Engineer: An arginine stands out on one of the target's helices, with glutamates from our 90-residue minibinder gathered around it. The target is a RelE/ParE family toxin of a type II toxin-antitoxin system, from the Terrabacteria group.

Target: MLLTYRVENANRRVEKQILRLPRQVRNRVARAILELETNPRPHRCKKLVDDIYRVRVGRYRVIYKIFDSEKLVLIGKVARRSEDTYSDIKELF

Starting binder: MIEYVEQDVEEVLAENPENLDEVREALAEALRILRERLASRKRPSPGRHGLRLDISRGKYVYFVFYIITPKPGNRIVIRIIALIPRPRSQ

Structure prediction before any mutation:
């Protein structure tokens, strides 16, 4: 069947985070986003809490939430590992 | 007023030297589509935008990633984030 998900940014903070990325990282994040559209739970992902997951892109992490009934993935954070605080993950969405 | 950042376009072109004509056409088409959507659909939709347009040209589909940034003075700026070429399935 059609298992393609829409991928969207959850808020404007994510947009700013993406705009701050180095150019090489932007391309890698874009490719990771394409993968999530067809496989929102790739082998290398890590479940954090509820339906919130993370994938790594070099020194950066992409934190996202899956809404299976809507076929939707919301990107909640794109940040360096050193900037990733563990608190407030649920508030990203 | 709908604007785009020319430097974003130049950087995408620099990253795709082998398909410059098609990449330039794909970017132009993506910007045209985005301008039309923004001009004709003035709904408040802060923060939940589509991330990508798919533009077919020749043997490729060009996935054009973008962000729409509102600015003071009723300005809207289109930012081109990345363009990923992928061979078409025919």
């Amino acid at each position: 069947m059609l298992l393609t998900y829409r991928v969207e940014n959850a808020n404007r903070r994510v947009e700013k985070q993406i705009l701050r990325l180095p150019r090489q990282v932007r391309n890698r994040v874009a490719r990771a986003i394409l993968e999530l559209e067809t496989n929102p739970r790739p082998h290398r992902c890590k479940k954090l809490v509820d339906d919130i997951y993370r994938v790594r892109v070099g020194r950066y992490r992409v934190i996202y939430k899956i809404f299976d009934s809507e076929k939707l993935v919301l990107i909640g954070k794109v940040a360096r590992r050193s900037e990733d605080t563990y608190s407030d993950i649920k508030e990203l969405f | 007023m709908i604007e785009y950042v020319e430097q974003d376009v130049e950087e995408v072109l620099a990253e795709n030297p082998e398909n410059l004509d098609e990449v330039r056409e794909a970017l132009a088409e993506a910007l045209r589509i985005l301008r039309e959507r923004l001009a004709s659909r003035k709904r408040p939709s802060p923060g939940r935008h589509g991330l990508r347009l798919d533009i077919s040209r020749g043997k490729y589909v060009y996935f054009v990633f973008y962000i729409i940034t509102p600015k003071p003075g009723n300005r809207i700026v289109i930012r081109i984030i990345a363009l990923i070429p992928r061979p078409r399935s025919q």

What surrounds that arginine?

Analyst: It is the target's Arg23. Nearby lie a helical surface including Ile18, Ala30, Ile33, Leu34 and Glu37, and a strand running from Arg6 to Asn9. Every structure and binding outcome here is a computed prediction, with nothing measured.

Engineer: Start with H49S and L51V. In the binder's loop, His49 grazes target Glu8, while Leu51 rests against target Val7, Glu8 and Asn9. Is this a gain-of-binding mutant?

Analyst: No, predicted binding is neutral. Ser49 hydrogen-bonds to target Glu15 and, backbone to backbone, to Asn9, while Val51 has no lasting contact. Gain and loss may cancel. The starting binder remains the working design.

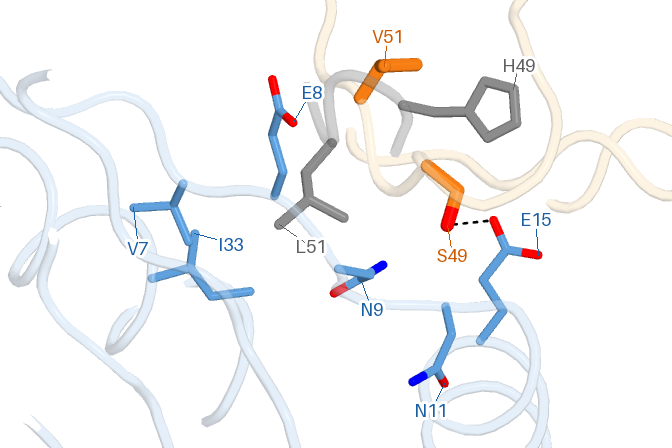
H49S and L51V near target Val7, Glu8, Asn9 and Glu15, with old side chains gray, new ones orange and target residues blue. The close-ups each come from a single predicted structure, whose polar contacts are dashed; only those that persist from model to model count as bonds in the text.

Engineer: Binder Ile80, on the fourth strand, only brushes target Arg26. Does I80Y weaken binding?

Analyst: Yes, the prediction is much weaker, and the mutant has no reliable bound arrangement. Tyrosine may be too bulky here, but there are no dependable contacts to confirm that. Ile80 stays.

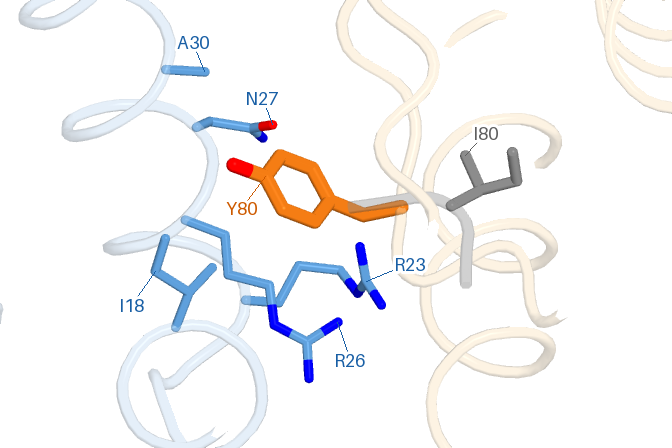
I80Y laid onto the earlier design's pose, near target Arg23, Arg26 and Asn27.

Engineer: Helical binder Glu11 forms a salt bridge with target Arg23. Arg52, on the second strand, forms one with target Glu37 and touches Leu34. Rate E11D with R52F: helps, hurts, or neutral?

Analyst: It helps predicted binding. Asp11 keeps the salt bridge, and Phe52 lies across target Ala30, Ile33 and Leu34. Binder Phe65 trades target Leu34 for Ile18. Covering nonpolar surface plausibly outweighs the lost charge pair, though neither substitution can be credited alone. Both enter the working design.

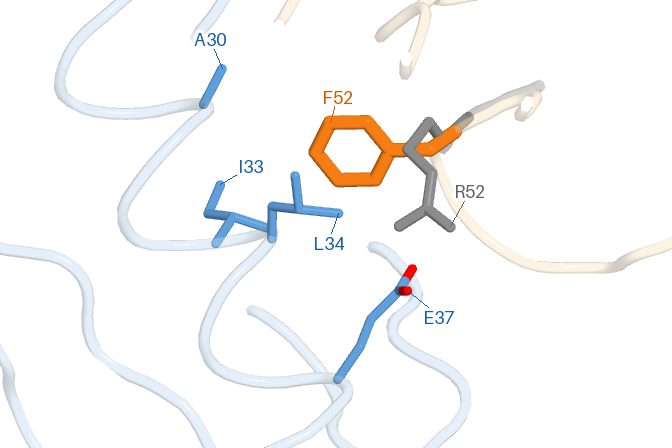
R52F beside target Ala30, Ile33, Leu34 and Glu37.

Engineer: Binder Asp8, in the helix, sits just within reach of target Arg23 and Arg26. How does D8N affect the thermodynamic favourability of binding?

Analyst: It is predicted to go down. Asn8 is equally peripheral, but binder Asp11 loses its salt bridge. Charges attract without close contact, so neutralizing an acid near these arginines probably costs attraction. Asp8 stays.

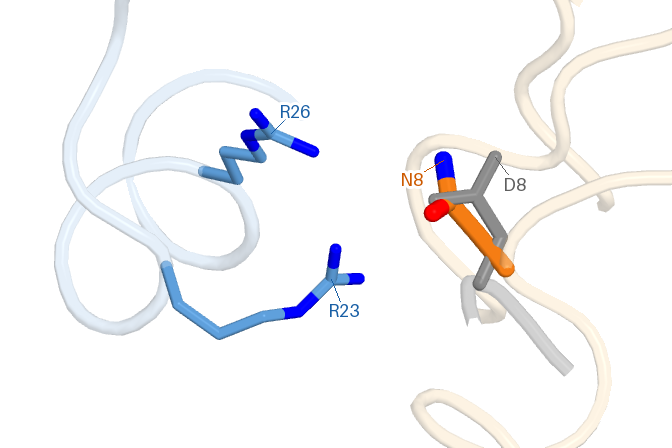
D8N near target Arg23 and Arg26.

Engineer: Gly50, in the binder's loop, skims target Val7 and Glu8. Would G50R strengthen the grip?

Analyst: Yes, it strengthens modelled binding. Arg50 lies along target Arg6 and Glu8 and forms a salt bridge with Glu37. The backbones of binder Gly47 and His49 gain hydrogen bonds to target Asn9, and Gly47 also reaches target Glu15. A few nonpolar contacts fade, but the long side chain seems to anchor the loop. It joins the working design.

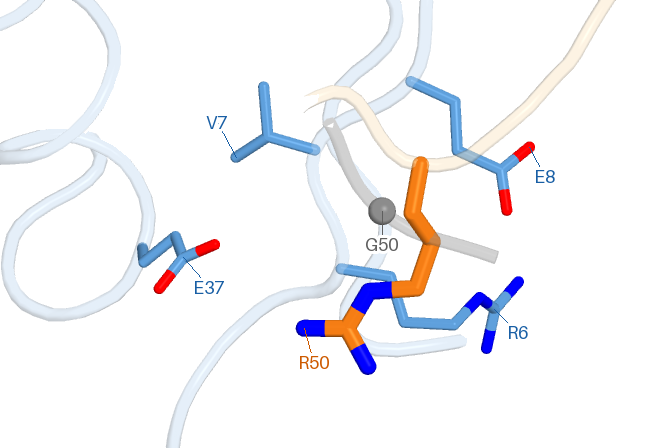
G50R among target Arg6, Val7, Glu8 and Glu37.

Engineer: Binder Ile81, on the fourth strand, nestles against target Ile18 and Arg26. Should I81Y count as a gain of binding?

Analyst: No, it loses a great deal of predicted binding. Tyr81 keeps those neighbours and adds a hydrogen bond involving backbone with target Arg23, but binder Gly47 and His49 lose bonds to the target. The larger ring may shift how the binder sits. Ile81 stays.

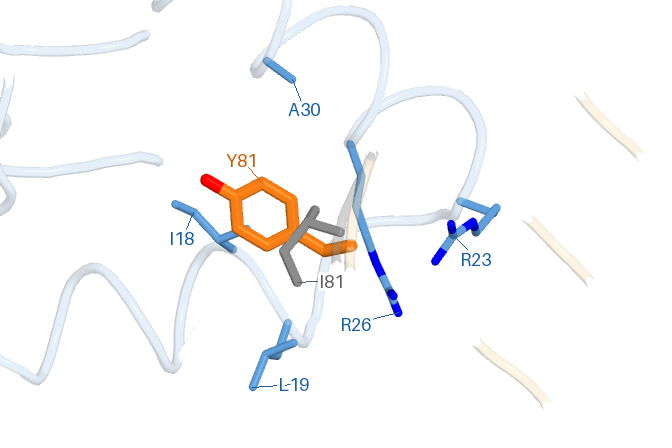
I81Y near target Ile18, Leu19, Arg23 and Arg26.

Engineer: Binder Leu51 now pairs its backbone with target Val7 and touches Glu8, Asn9 and Ile75. Does L51P weaken binding?

Analyst: No, binding looks unaffected in the prediction. Proline cannot donate a backbone hydrogen bond and only grazes the strand. Binder Gly47 loses its bonds too, while Leu83 gains one to target Asn27. The contacts don't really explain this tolerance. The working design keeps leucine.

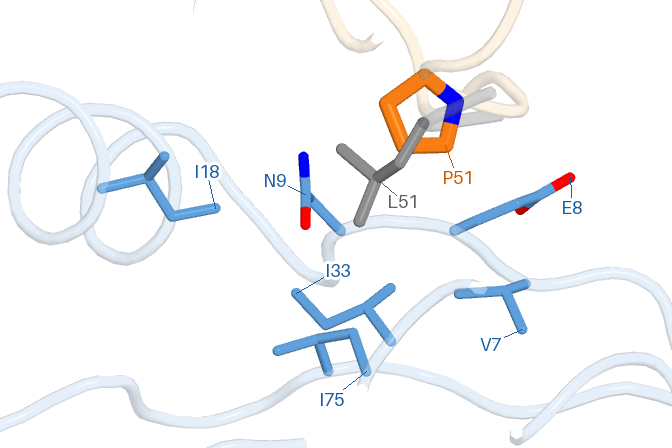
L51P beside target Val7, Glu8, Asn9 and Ile75.

Engineer: Binder Arg50 contacts target Arg6 and Glu8 and pairs with Glu37. Does R50H help, hurt, or do neither?

Analyst: It is predicted to be neutral. His50 still meets target Arg6 and hydrogen-bonds to Glu37. A polar side chain spanning those residues may be enough, even without a full positive charge. Arg50 stays.

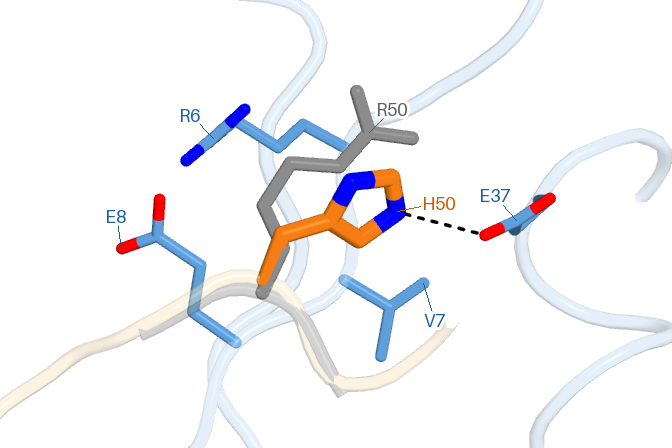
R50H among target Arg6, Glu8 and Glu37.

Engineer: Binder Arg48 pairs with target Glu8, touches Ala10 and Leu74, and sits near Arg6. Leu51 lines the target's strand. What do R48T and L51H do to the favourability of binding?

Analyst: It falls sharply in the model. Thr48 scarcely reaches target Glu8. His51 contacts target Val7 and Glu8 and hydrogen-bonds to Asn9, but binder Gly47 and His49 lose bonds. Since position 51 tolerates proline, I suspect the missing arginine, though the effects aren't separated. Neither is kept.

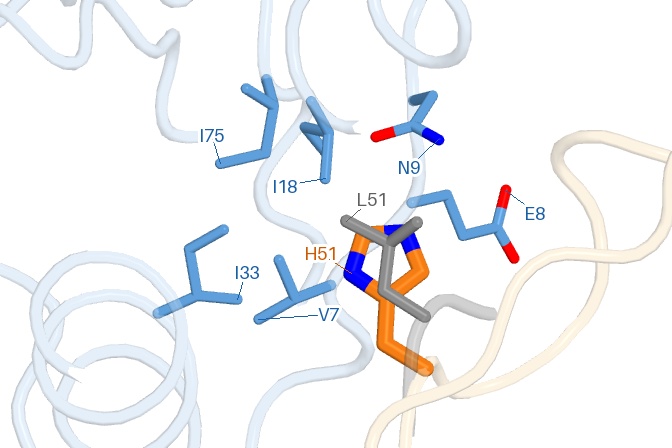
L51H beside target Val7, Glu8, Asn9 and Ile75.

Engineer: Binder Asp11 pairs with target Arg23, and Phe52 covers target Ala30, Ile33 and Leu34. Would restoring the originals, D11E and F52R, tighten the grip?

Analyst: No, the predicted grip is far weaker. Glu11 keeps the salt bridge, while Arg52 regains target Glu37 but leaves Ala30 and Ile33, and the binder's loop loses bonds to target Asn9. Losing the ring is the likelier cause, and Arg52 may also compete with binder Arg50 for Glu37. The working design stands.

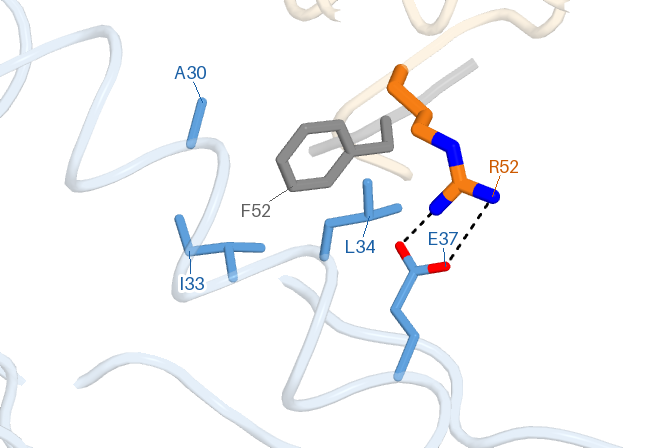
F52R beside target Ala30, Ile33, Leu34 and Glu37.

Engineer: Next are D11W, at the binder's salt bridge to target Arg23, and F63L, where its third strand meets target Leu34. Is that a gain of binding?

Analyst: No, it is expected to lose binding. Trp11 leans on Arg23 without a salt bridge, Leu63 still meets Leu34, and binder loop bonds to target Asn9 disappear. The lost charge or the smaller side chain at 63 could be responsible. Both are dropped.

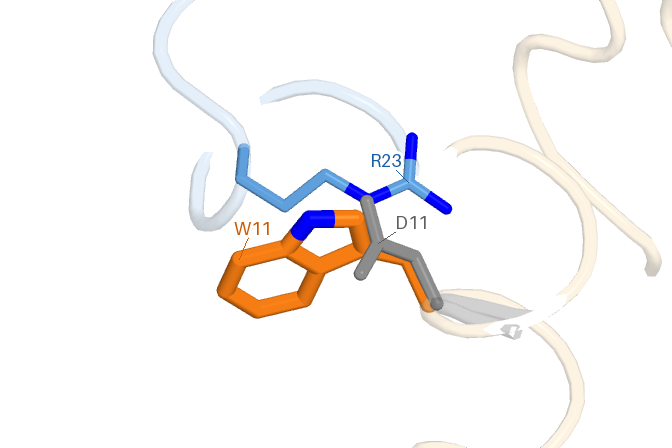
D11W beside target Arg23.

Engineer: Does D11I alone, replacing that same partner of target Arg23, weaken binding?

Analyst: Yes, the model says it does. Ile11 touches the arginine but cannot pair with its charge. As a lone substitution, this is cleaner evidence that the position favors an acid. Asp11 stays.

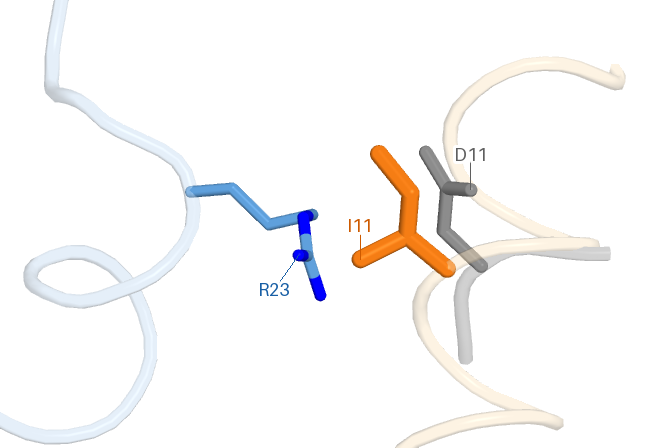
D11I beside target Arg23.

Engineer: Binder Leu51 follows the target's strand, and Phe65, on the binder's third strand, contacts target Ile18 and Ala30. How do you rate L51D with F65P?

Analyst: It hurts badly in the prediction, leaving no trustworthy complex. Proline removes an aromatic ring and may disrupt the binder's sheet, while aspartate could repel target Glu8. Either might be enough, and neither is kept.

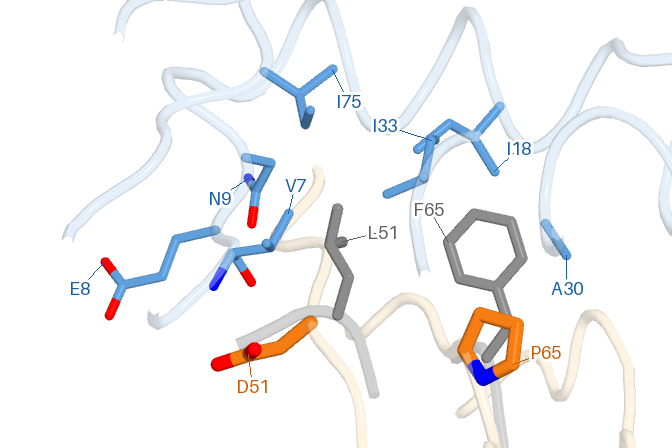
L51D and F65P laid onto the earlier design's pose, near target Val7, Glu8, Ile18 and Ala30.

Engineer: Binder His49 makes backbone hydrogen bonds with target Asn9, and Phe63 touches target Leu34. How do H49V and F63M affect the favourability of binding?

Analyst: It is computed to drop steeply. Met63 still reaches Leu34, but Val49 loses Asn9 and only skims target Val7 and Glu8. Binder Arg48 also loses its salt bridge. Branched valine may distort the loop, although methionine could share the blame. Both are dropped.

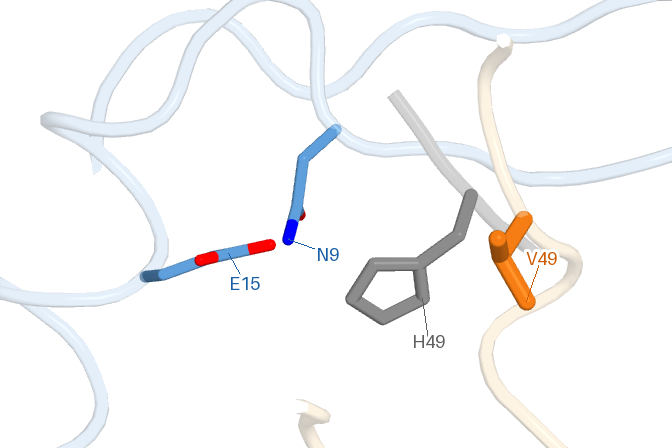
H49V near target Asn9 and Glu15.

Engineer: The binder's helical Glu15 pairs with target Arg23 and hydrogen-bonds to Asn27. Its Gly47 backbone bonds to target Asn9 and the target's own Glu15. Would E15Q with G47A strengthen the grip?

Analyst: No, predicted binding stays roughly where it is. Gln15 hardly reaches its former partners. Ala47 keeps Asn9 and meets target Arg12, which gains hydrogen bonds from binder Ser45 and Pro46. These may offset the lost salt bridge. The working design is unchanged.

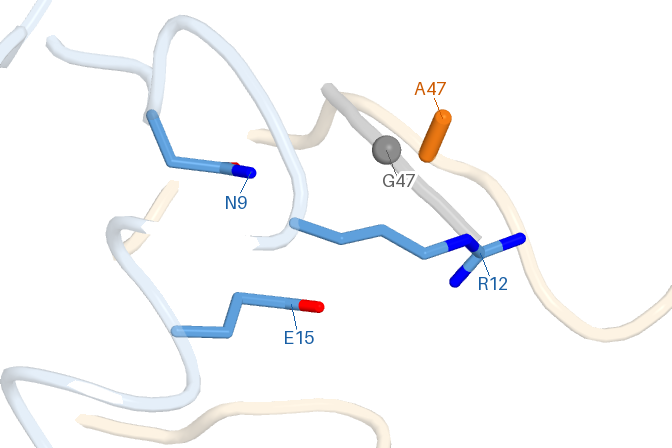
G47A near target Asn9, Arg12 and Glu15.

Engineer: Back to binder Ile80, which brushes target Arg26. Is I80V a gain-of-binding mutant?

Analyst: No, the modelled effect is neutral. Val80 is just as marginal, and binder Glu15 loses its bond to target Asn27 without evident cost. Given the tyrosine result, this position seems to suit a compact, branched side chain. Ile80 stays.

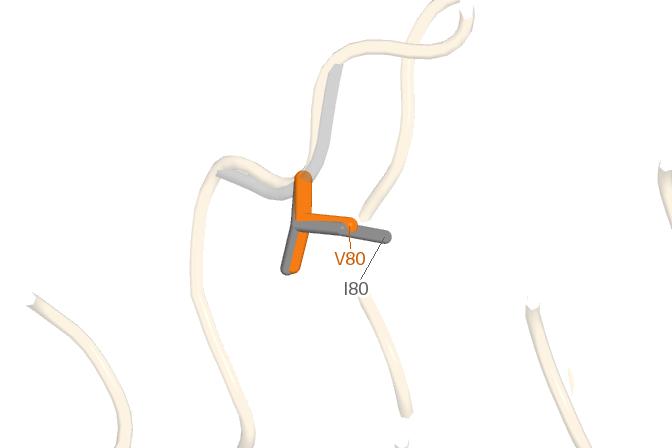
I80V, with no target residue close enough to be drawn.

Engineer: Binder Asp11 holds target Arg23, while Leu83, on the fourth strand, grazes target Asn27. Does D11A with L83G weaken binding?

Analyst: Yes, greatly in the prediction, and no dependable pose emerges. Alanine removes the charge, and glycine may destabilize the strand. The loss exceeds that of D11I, but I can't apportion it. Neither is kept.

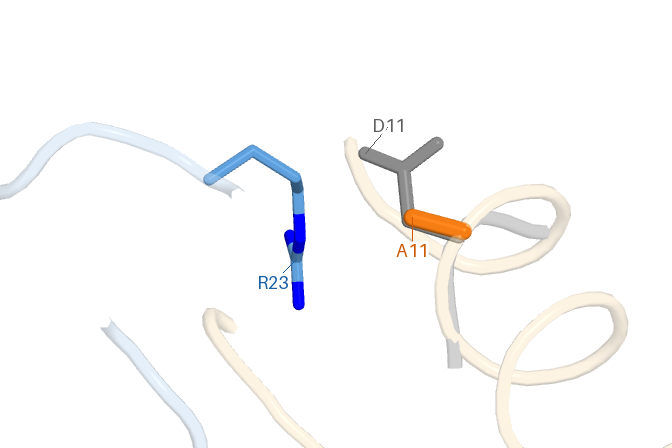
D11A laid onto the earlier design's pose, near target Arg23.

Engineer: Binder His49 bonds to target Asn9, and Phe63 rests against target Leu34. Do H49Q and F63K help, hurt, or leave things level?

Analyst: They hurt predicted binding. Gln49 keeps Asn9 and adds a hydrogen bond to target Glu15. Lys63 still touches Leu34 and pairs with target Glu37, but binder Arg50 loses that partner. The new salt bridge may merely displace the old one while sacrificing a ring. Both are dropped.

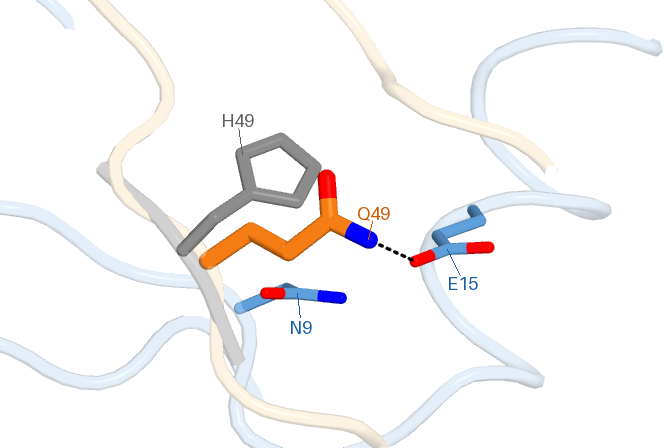
H49Q near target Asn9 and Glu15.

Engineer: Which design comes out best overall?

Analyst: The one carrying E11D, G50R and R52F. Its predicted binding is far better than the starting binder's, and the modelled interface is confident.

Final binder: MIEYVEQDVEDVLAENPENLDEVREALAEALRILRERLASRKRPSPGRHRLFLDISRGKYVYFVFYIITPKPGNRIVIRIIALIPRPRSQ

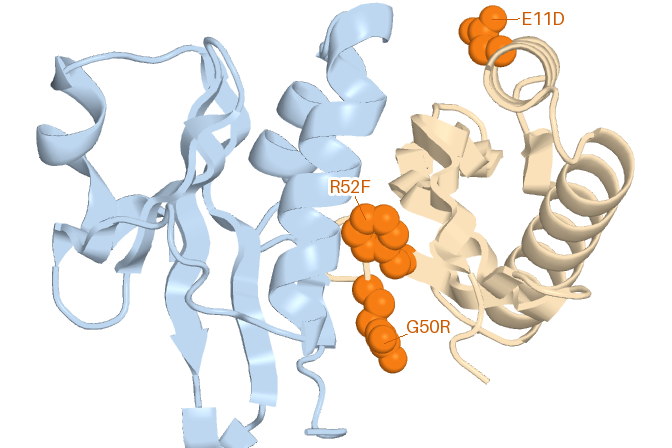
The final complex, with the target pale blue, the binder pale orange and side chains that differ from the start as orange spheres.

Engineer: So what does this target want from a binder?

Analyst: The predictions favor acids at binder positions 8 and 11, facing the target's Arg23 region. They favor nonpolar cover from target Ile18 across to Leu34, supplied by binder Phe52, Phe63, Phe65, Ile67, Ile81 and Ile84, though Ile67 and Ile84 are never varied and the phenylalanines change only alongside other residues.

Along the target's strand, they favor a loop whose backbone can bond to Asn9, with binder Arg48 meeting target Glu8 and arginine or histidine at 50 reaching target Glu37. Binder position 51 tolerates some change.

They disfavor removing the acids at 8 or 11 and putting tyrosine at 80 or 81. On the less certain evidence of paired substitutions, avoid proline at 65, glycine at 83, valine at 49, and trading the rings at 52 or 63 for a positive charge.